# Recognizing a CinA domain with a helical minibinder

A tyrosine sets its aromatic ring among leucines and isoleucines on the CinA C-terminal domain-containing protein of Porphyromonas macacae. Arginines and glutamates border this nonpolar surface, the target of a 77-residue minibinder. All structures and binding outcomes described here are computed predictions, not measurements.

Target sequence: MKYGLKIGTAESCTGGMIGNMLASIAGASRYYAGSIVSYSEDVKQSILGVHEDTLARYTAVSSQVAEEMAKGVFKLLRTDVAISTTGYAGPSGGTEVNPVGTVYSTIGLNGKLYTYRLSFTGSRQHIIEETTIFILRKIIEIIRNQLKQSAQ

Starting binder: DIEKLEKVIRKISKLIEKLDDNDDPSNSGKNLFLRLFLAEAKFRLKRAKKNRDGGDGDDDDDDEFAKEFDEFFEEIQ

The binder lays helix 2 across that tyrosine, Y31, and along the target helix bearing I133, L136 and I140. Binder helix 3 offers glutamates to target R137 and R144. Every edit is to the binder, and each mutant is made from the running best, initially the starting design.

## P25E

Binder P25, in helix 2, grazes target K2. For binding to the target, P25E is predicted to be inconsequential, and it is not kept. The glutamate finds no lasting partner, which suggests a peripheral position.

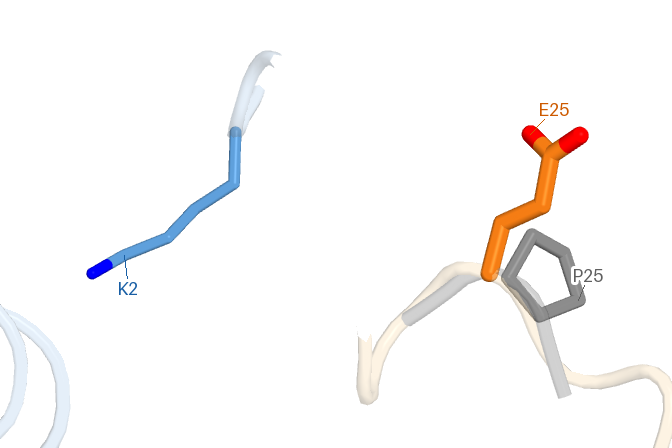
P25E near target K2, with the old side chain gray, the new one orange and the target blue. Each close-up shows one of several predicted models, with close polar atoms joined by dashes; the discussion ignores those that don't recur across predictions.

## L36W and R44F

In helix 2, L36 nestles among target I7, Y31, L136 and I140, while R44 rests on target I133 near the like-charged R137. The pair is a large predicted loss for binding and is dropped. No reliable bound arrangement emerges. Tryptophan may be too bulky here, though either edit could be responsible.

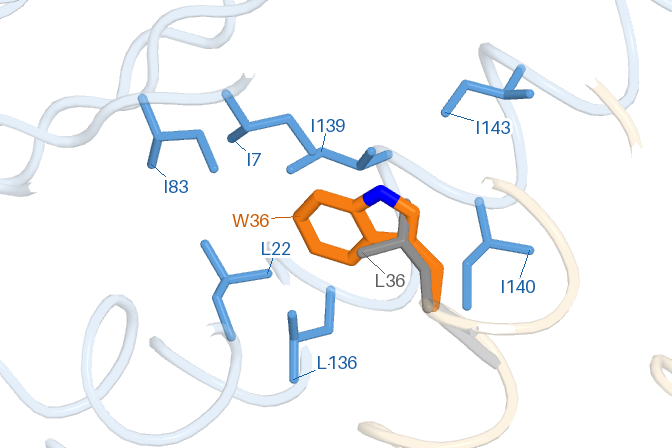
L36W among target I7, L22, I83, L136, I139, I140 and I143.

## L32G and E75I

L32 in helix 2 lies against target L5, Y31 and I143, and E75 in helix 3 forms a salt bridge with target R144. The computed effect on binding, judged against the running best, is a reduction, so neither edit stays. G32 only brushes target Y31, and I75 meets target K148. Glycine removes nonpolar surface and favors helices poorly, a plausible cause that this pair cannot isolate.

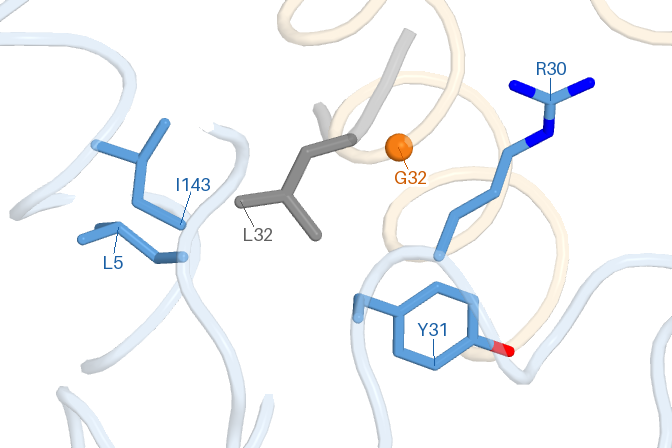
L32G beside target L5, R30, Y31 and I143.

## F43Y and E71P

F43 in helix 2 covers target M17, M21, E129, T132 and I133, while E71 in helix 3 skims target R144. The mutant is predicted to engage the target less strongly than the running best and is discarded. Y43 hydrogen-bonds to target E129 but leaves T132. Burying a hydroxyl may cost more than the bond repays, or proline may distort helix 3.

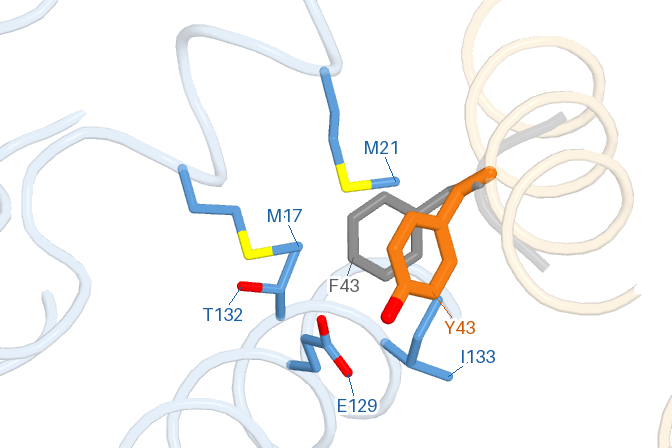
F43Y with target M17, M21, E129, T132 and I133.

## F37L and E40Q

Both helix 2 residues touch target I140, and E40 also lies along target L136 and pairs with R137. With these edits, the binder is expected to bind worse, and they are left behind. L37 and Q40 keep those neighbors, but the neutral amide cannot form the salt bridge. Its loss may matter even though binder D61 now pairs with target R137, and so may the withdrawal of binder L36 from target I7 and Y31.

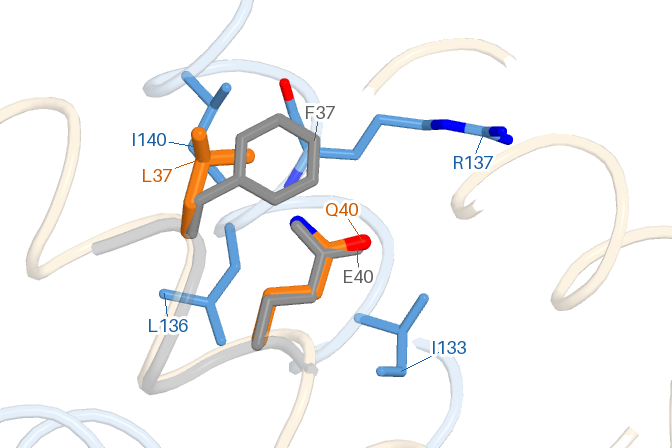
E40Q and F37L with target I133, L136, R137 and I140.

## N31L and K50R

In helix 2, N31 has no lasting target contact, and K50 pairs with target E129. For binding to the target, the edits are predicted to be beneficial, and both enter the running best. R50 keeps the salt bridge and L31 still has no steady partner, so the contacts do not explain the gain. Leucine's greater preference for helices is one possibility.

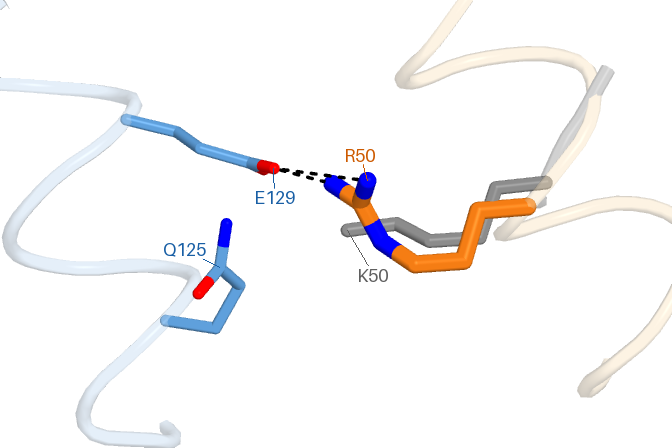
K50R near target Q125 and E129.

## L36S and E68Y

L36 now rests on target Y31 and I140, while E68 in helix 3 bridges target R137 and R144. The combination is a large modelled loss for binding and is rejected. S36 scarcely reaches target I139, I140 and I143, and Y68 lies against the arginines without balancing their charge. An underfilled nonpolar pocket and lost ion pairs probably both contribute.

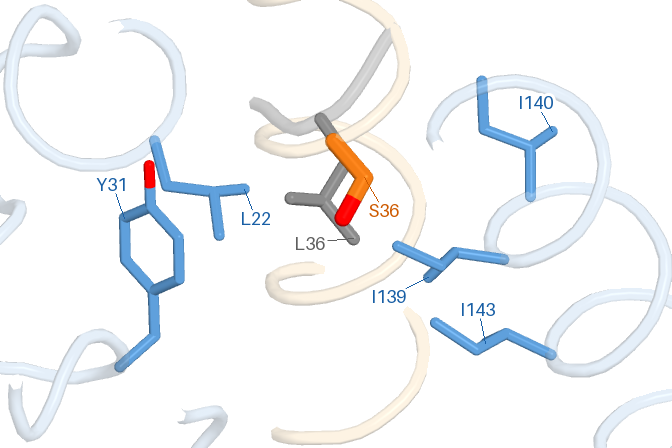
L36S among target L22, Y31, I139, I140 and I143.

## F33L

F33 in helix 2 contacts target I140, I143, R144 and L147. The predicted effect of F33L on binding is an improvement, and the edit is carried forward. Leucine reaches the same residues, so no new partner accounts for the gain. Its smaller, branched side chain may settle more easily against the target helix.

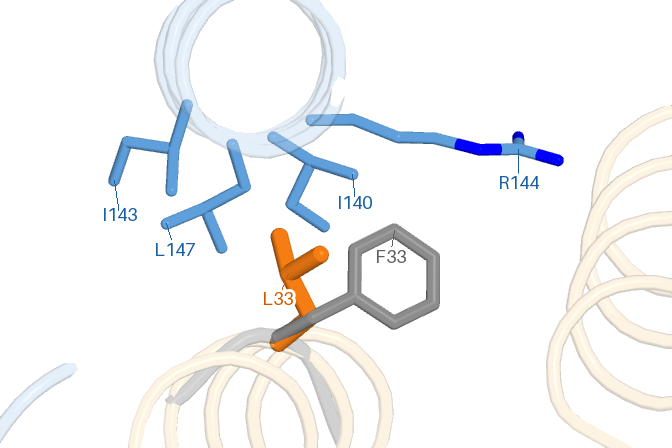
F33L against target I140, I143, R144 and L147.

## D20E

D20 in helix 1 forms a salt bridge with target R30. The D20E mutant is predicted to engage the target about as strongly as the running best, which stands. The longer side chain loses the bridge, suggesting that this ion pair contributes little.

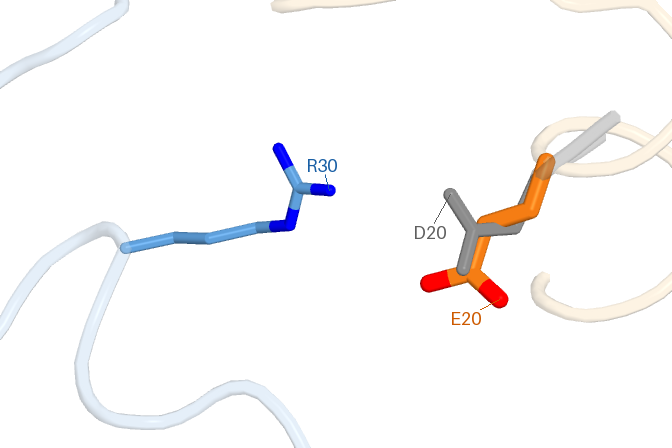
D20E near target R30.

## L33R and D58V

L33 sits against target I140, I143, R144 and L147, and the binder's loop residue D58 lies near the like-charged target E130. With these edits, the binder is expected to bind far worse, so neither is retained. The mutant cannot be placed confidently on the target. A positive charge among nonpolar groups and beside target R144 is a likely cause, although D58V is not tested separately.

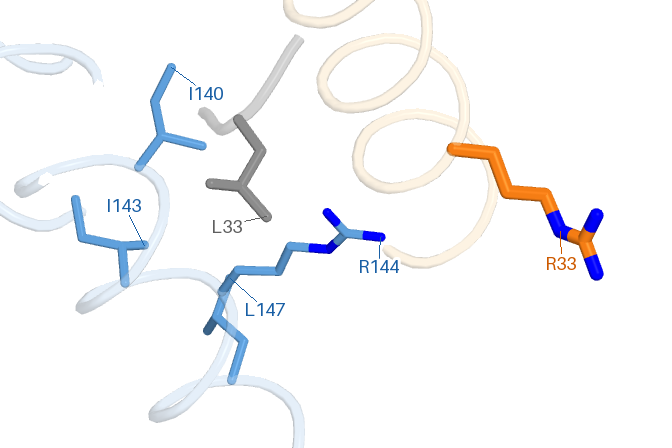
L33R, laid onto the earlier design's pose, with target I140, I143, R144 and L147.

## E40N and E75K

E40 touches target L136 and pairs with R137, while E75 pairs with target R144 and K148. For binding to the target, these edits are computed to be harmful, and they are dropped. N40 retains only target L136, K75 faces positive charges, and binder E68 loses its bridge to target R144. Poorer charge matching along this basic edge seems the likely reason.

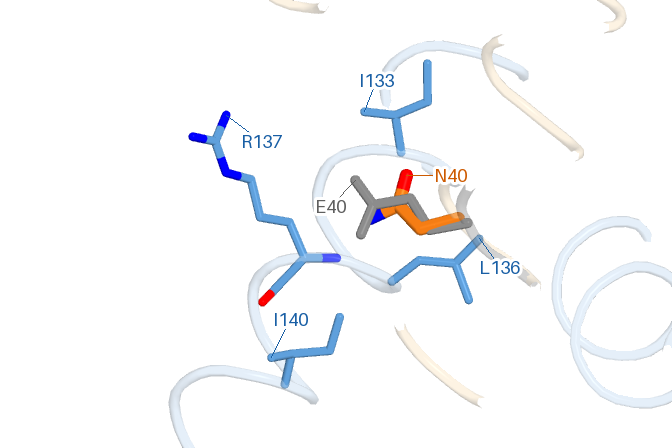
E40N with target I133, L136, R137 and I140.

## R35F and R50Q

R35 in helix 2 lies over target I25, G27 and Y31, close to the positive R30, and binder R50 pairs with target E129. The pair is binding-neutral in the prediction and is not adopted. F35 contacts target I25, R30 and Y31, while Q50 grazes target Q125 and E129. Relieved repulsion may offset the lost bridge, or neither may matter much.

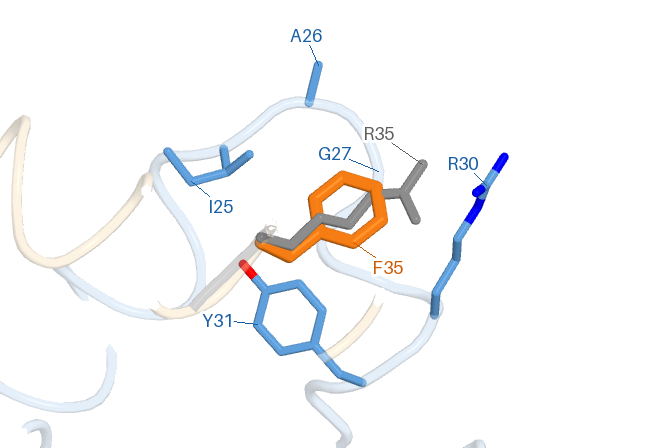
R35F beside target I25, A26, G27, R30 and Y31.

## P25I and E71Y

P25 has no steady partner in the running best, and E71 just reaches target R144. The modelled effect on binding is neutral, leaving the running best unchanged. The new isoleucine meets target Y3, and Y71 only skims target R144. Extra contact at this margin apparently adds little.

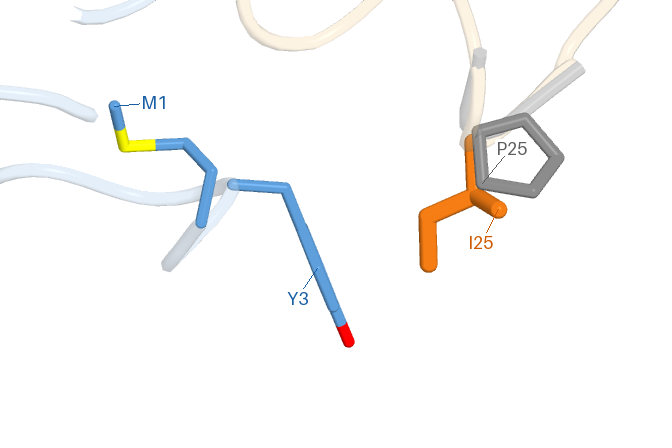
P25I near target M1 and Y3.

## L36F and F72K

L36 contacts target Y31, L136 and I140, and F72 in helix 3 leans on target R144. The mutant is predicted to engage the target far less strongly than the running best and is discarded. F36 reaches target I7, L22, L136, I139, I140 and I143, but binder L32 loses target Y31, and binder R35 and K42 lose target I25. The ring may wedge helix 2 away from its seat, while K72 may be repelled by target R144.

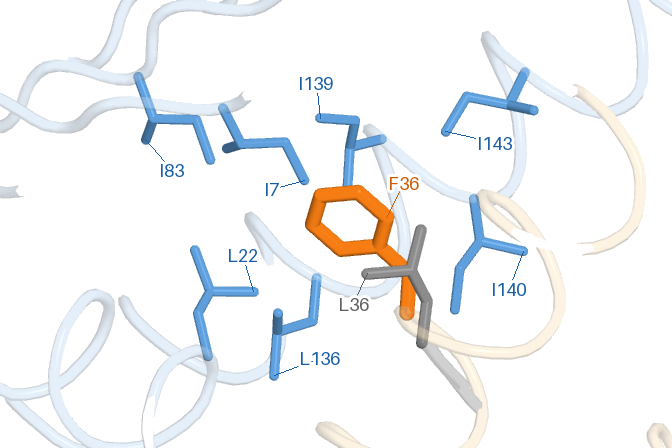
L36F among target I7, L22, I83, L136, I139, I140 and I143.

## R44Y

R44 rests on target I133, near the positive R137. With R44Y, the binder is expected to bind worse, so arginine stays. Tyrosine keeps the I133 contact and removes the like charge, but binder R47 loses packing with target E129 and I133, and binder E68 loses its bridge to target R144. These indirect costs may outweigh the local relief.

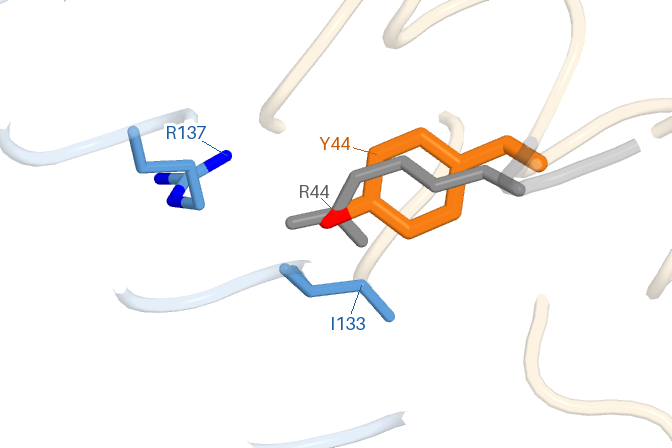
R44Y with target I133 and R137.

## D20E and E75K

D20 pairs with target R30, and E75 with target R144 and K148. For binding to the target, the edits are predicted to be inconsequential, and neither is kept. These bridges vanish, and K75 sits near the like-charged target R144. Tolerance of E75K here points to E40N as the likelier cause of the earlier decline.

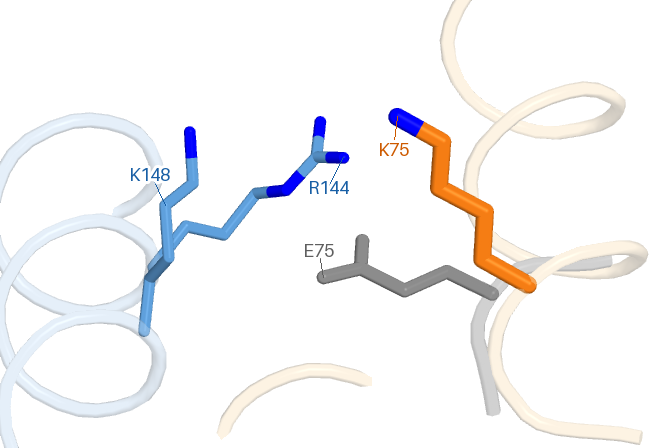
E75K near target R144 and K148.

## G29N and F43L

In helix 2, G29 brushes target L147, and F43 covers target M17, M21, E129, T132 and I133. The pair is a predicted gain for binding, and both edits are kept. N29 rests against target L147, L43 gives up only target M17, and binder R35 gains a hydrogen bond to the backbone of target A26. Binder A39 now meets target I25 and L136, though binder L32, L33 and L36 shed some contact. Helix 2 may have reseated more favorably, but neither edit can be credited alone.

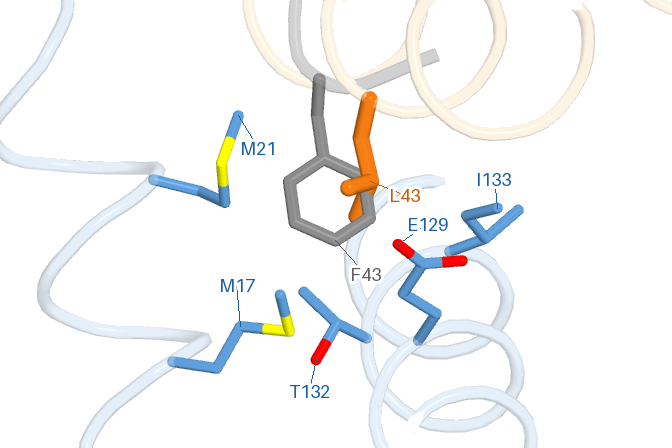
F43L with target M17, M21, E129, T132 and I133.

## The design with G29N, N31L, F33L, F43L and K50R

The overall best carries these five edits. It is predicted to bind far better than the starting design, with a confidently modelled interface.

Final binder: DIEKLEKVIRKISKLIEKLDDNDDPSNSNKLLLLRLFLAEAKLRLKRAKRNRDGGDGDDDDDDEFAKEFDEFFEEIQ

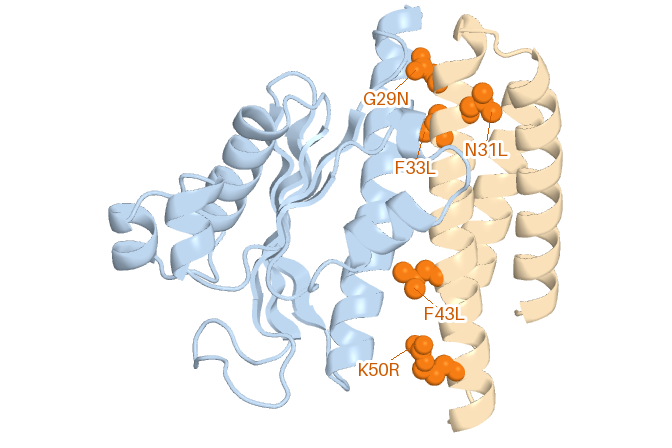
The final complex, with the target pale blue, the binder pale orange and side chains that differ from the start as orange spheres.

## What the target wants

The predictions favor a helix with a stripe of medium-sized nonpolar side chains. Binder leucines 32, 33, 36 and 43 cover the target from L5 and Y31 across I140 to M21 and I133. Leucine improves on phenylalanine at 33, and possibly at 43. Position 36 looks especially selective: mutants with tryptophan, phenylalanine or serine there all fare far worse, although each carries another edit.

Around the stripe, the favored design places binder E40 and E68 against target R137, and binder R47 and R50 against target E130 and E129. Arginine is preferred to tyrosine at binder position 44. Binder positions 20 and 25 appear forgiving, as do 35 and 75 in certain pairings.

The predictions argue against crowding the stripe with rings, hollowing it with glycine or serine, putting charge into it, placing proline within helix 3, or removing the acids that face target R137.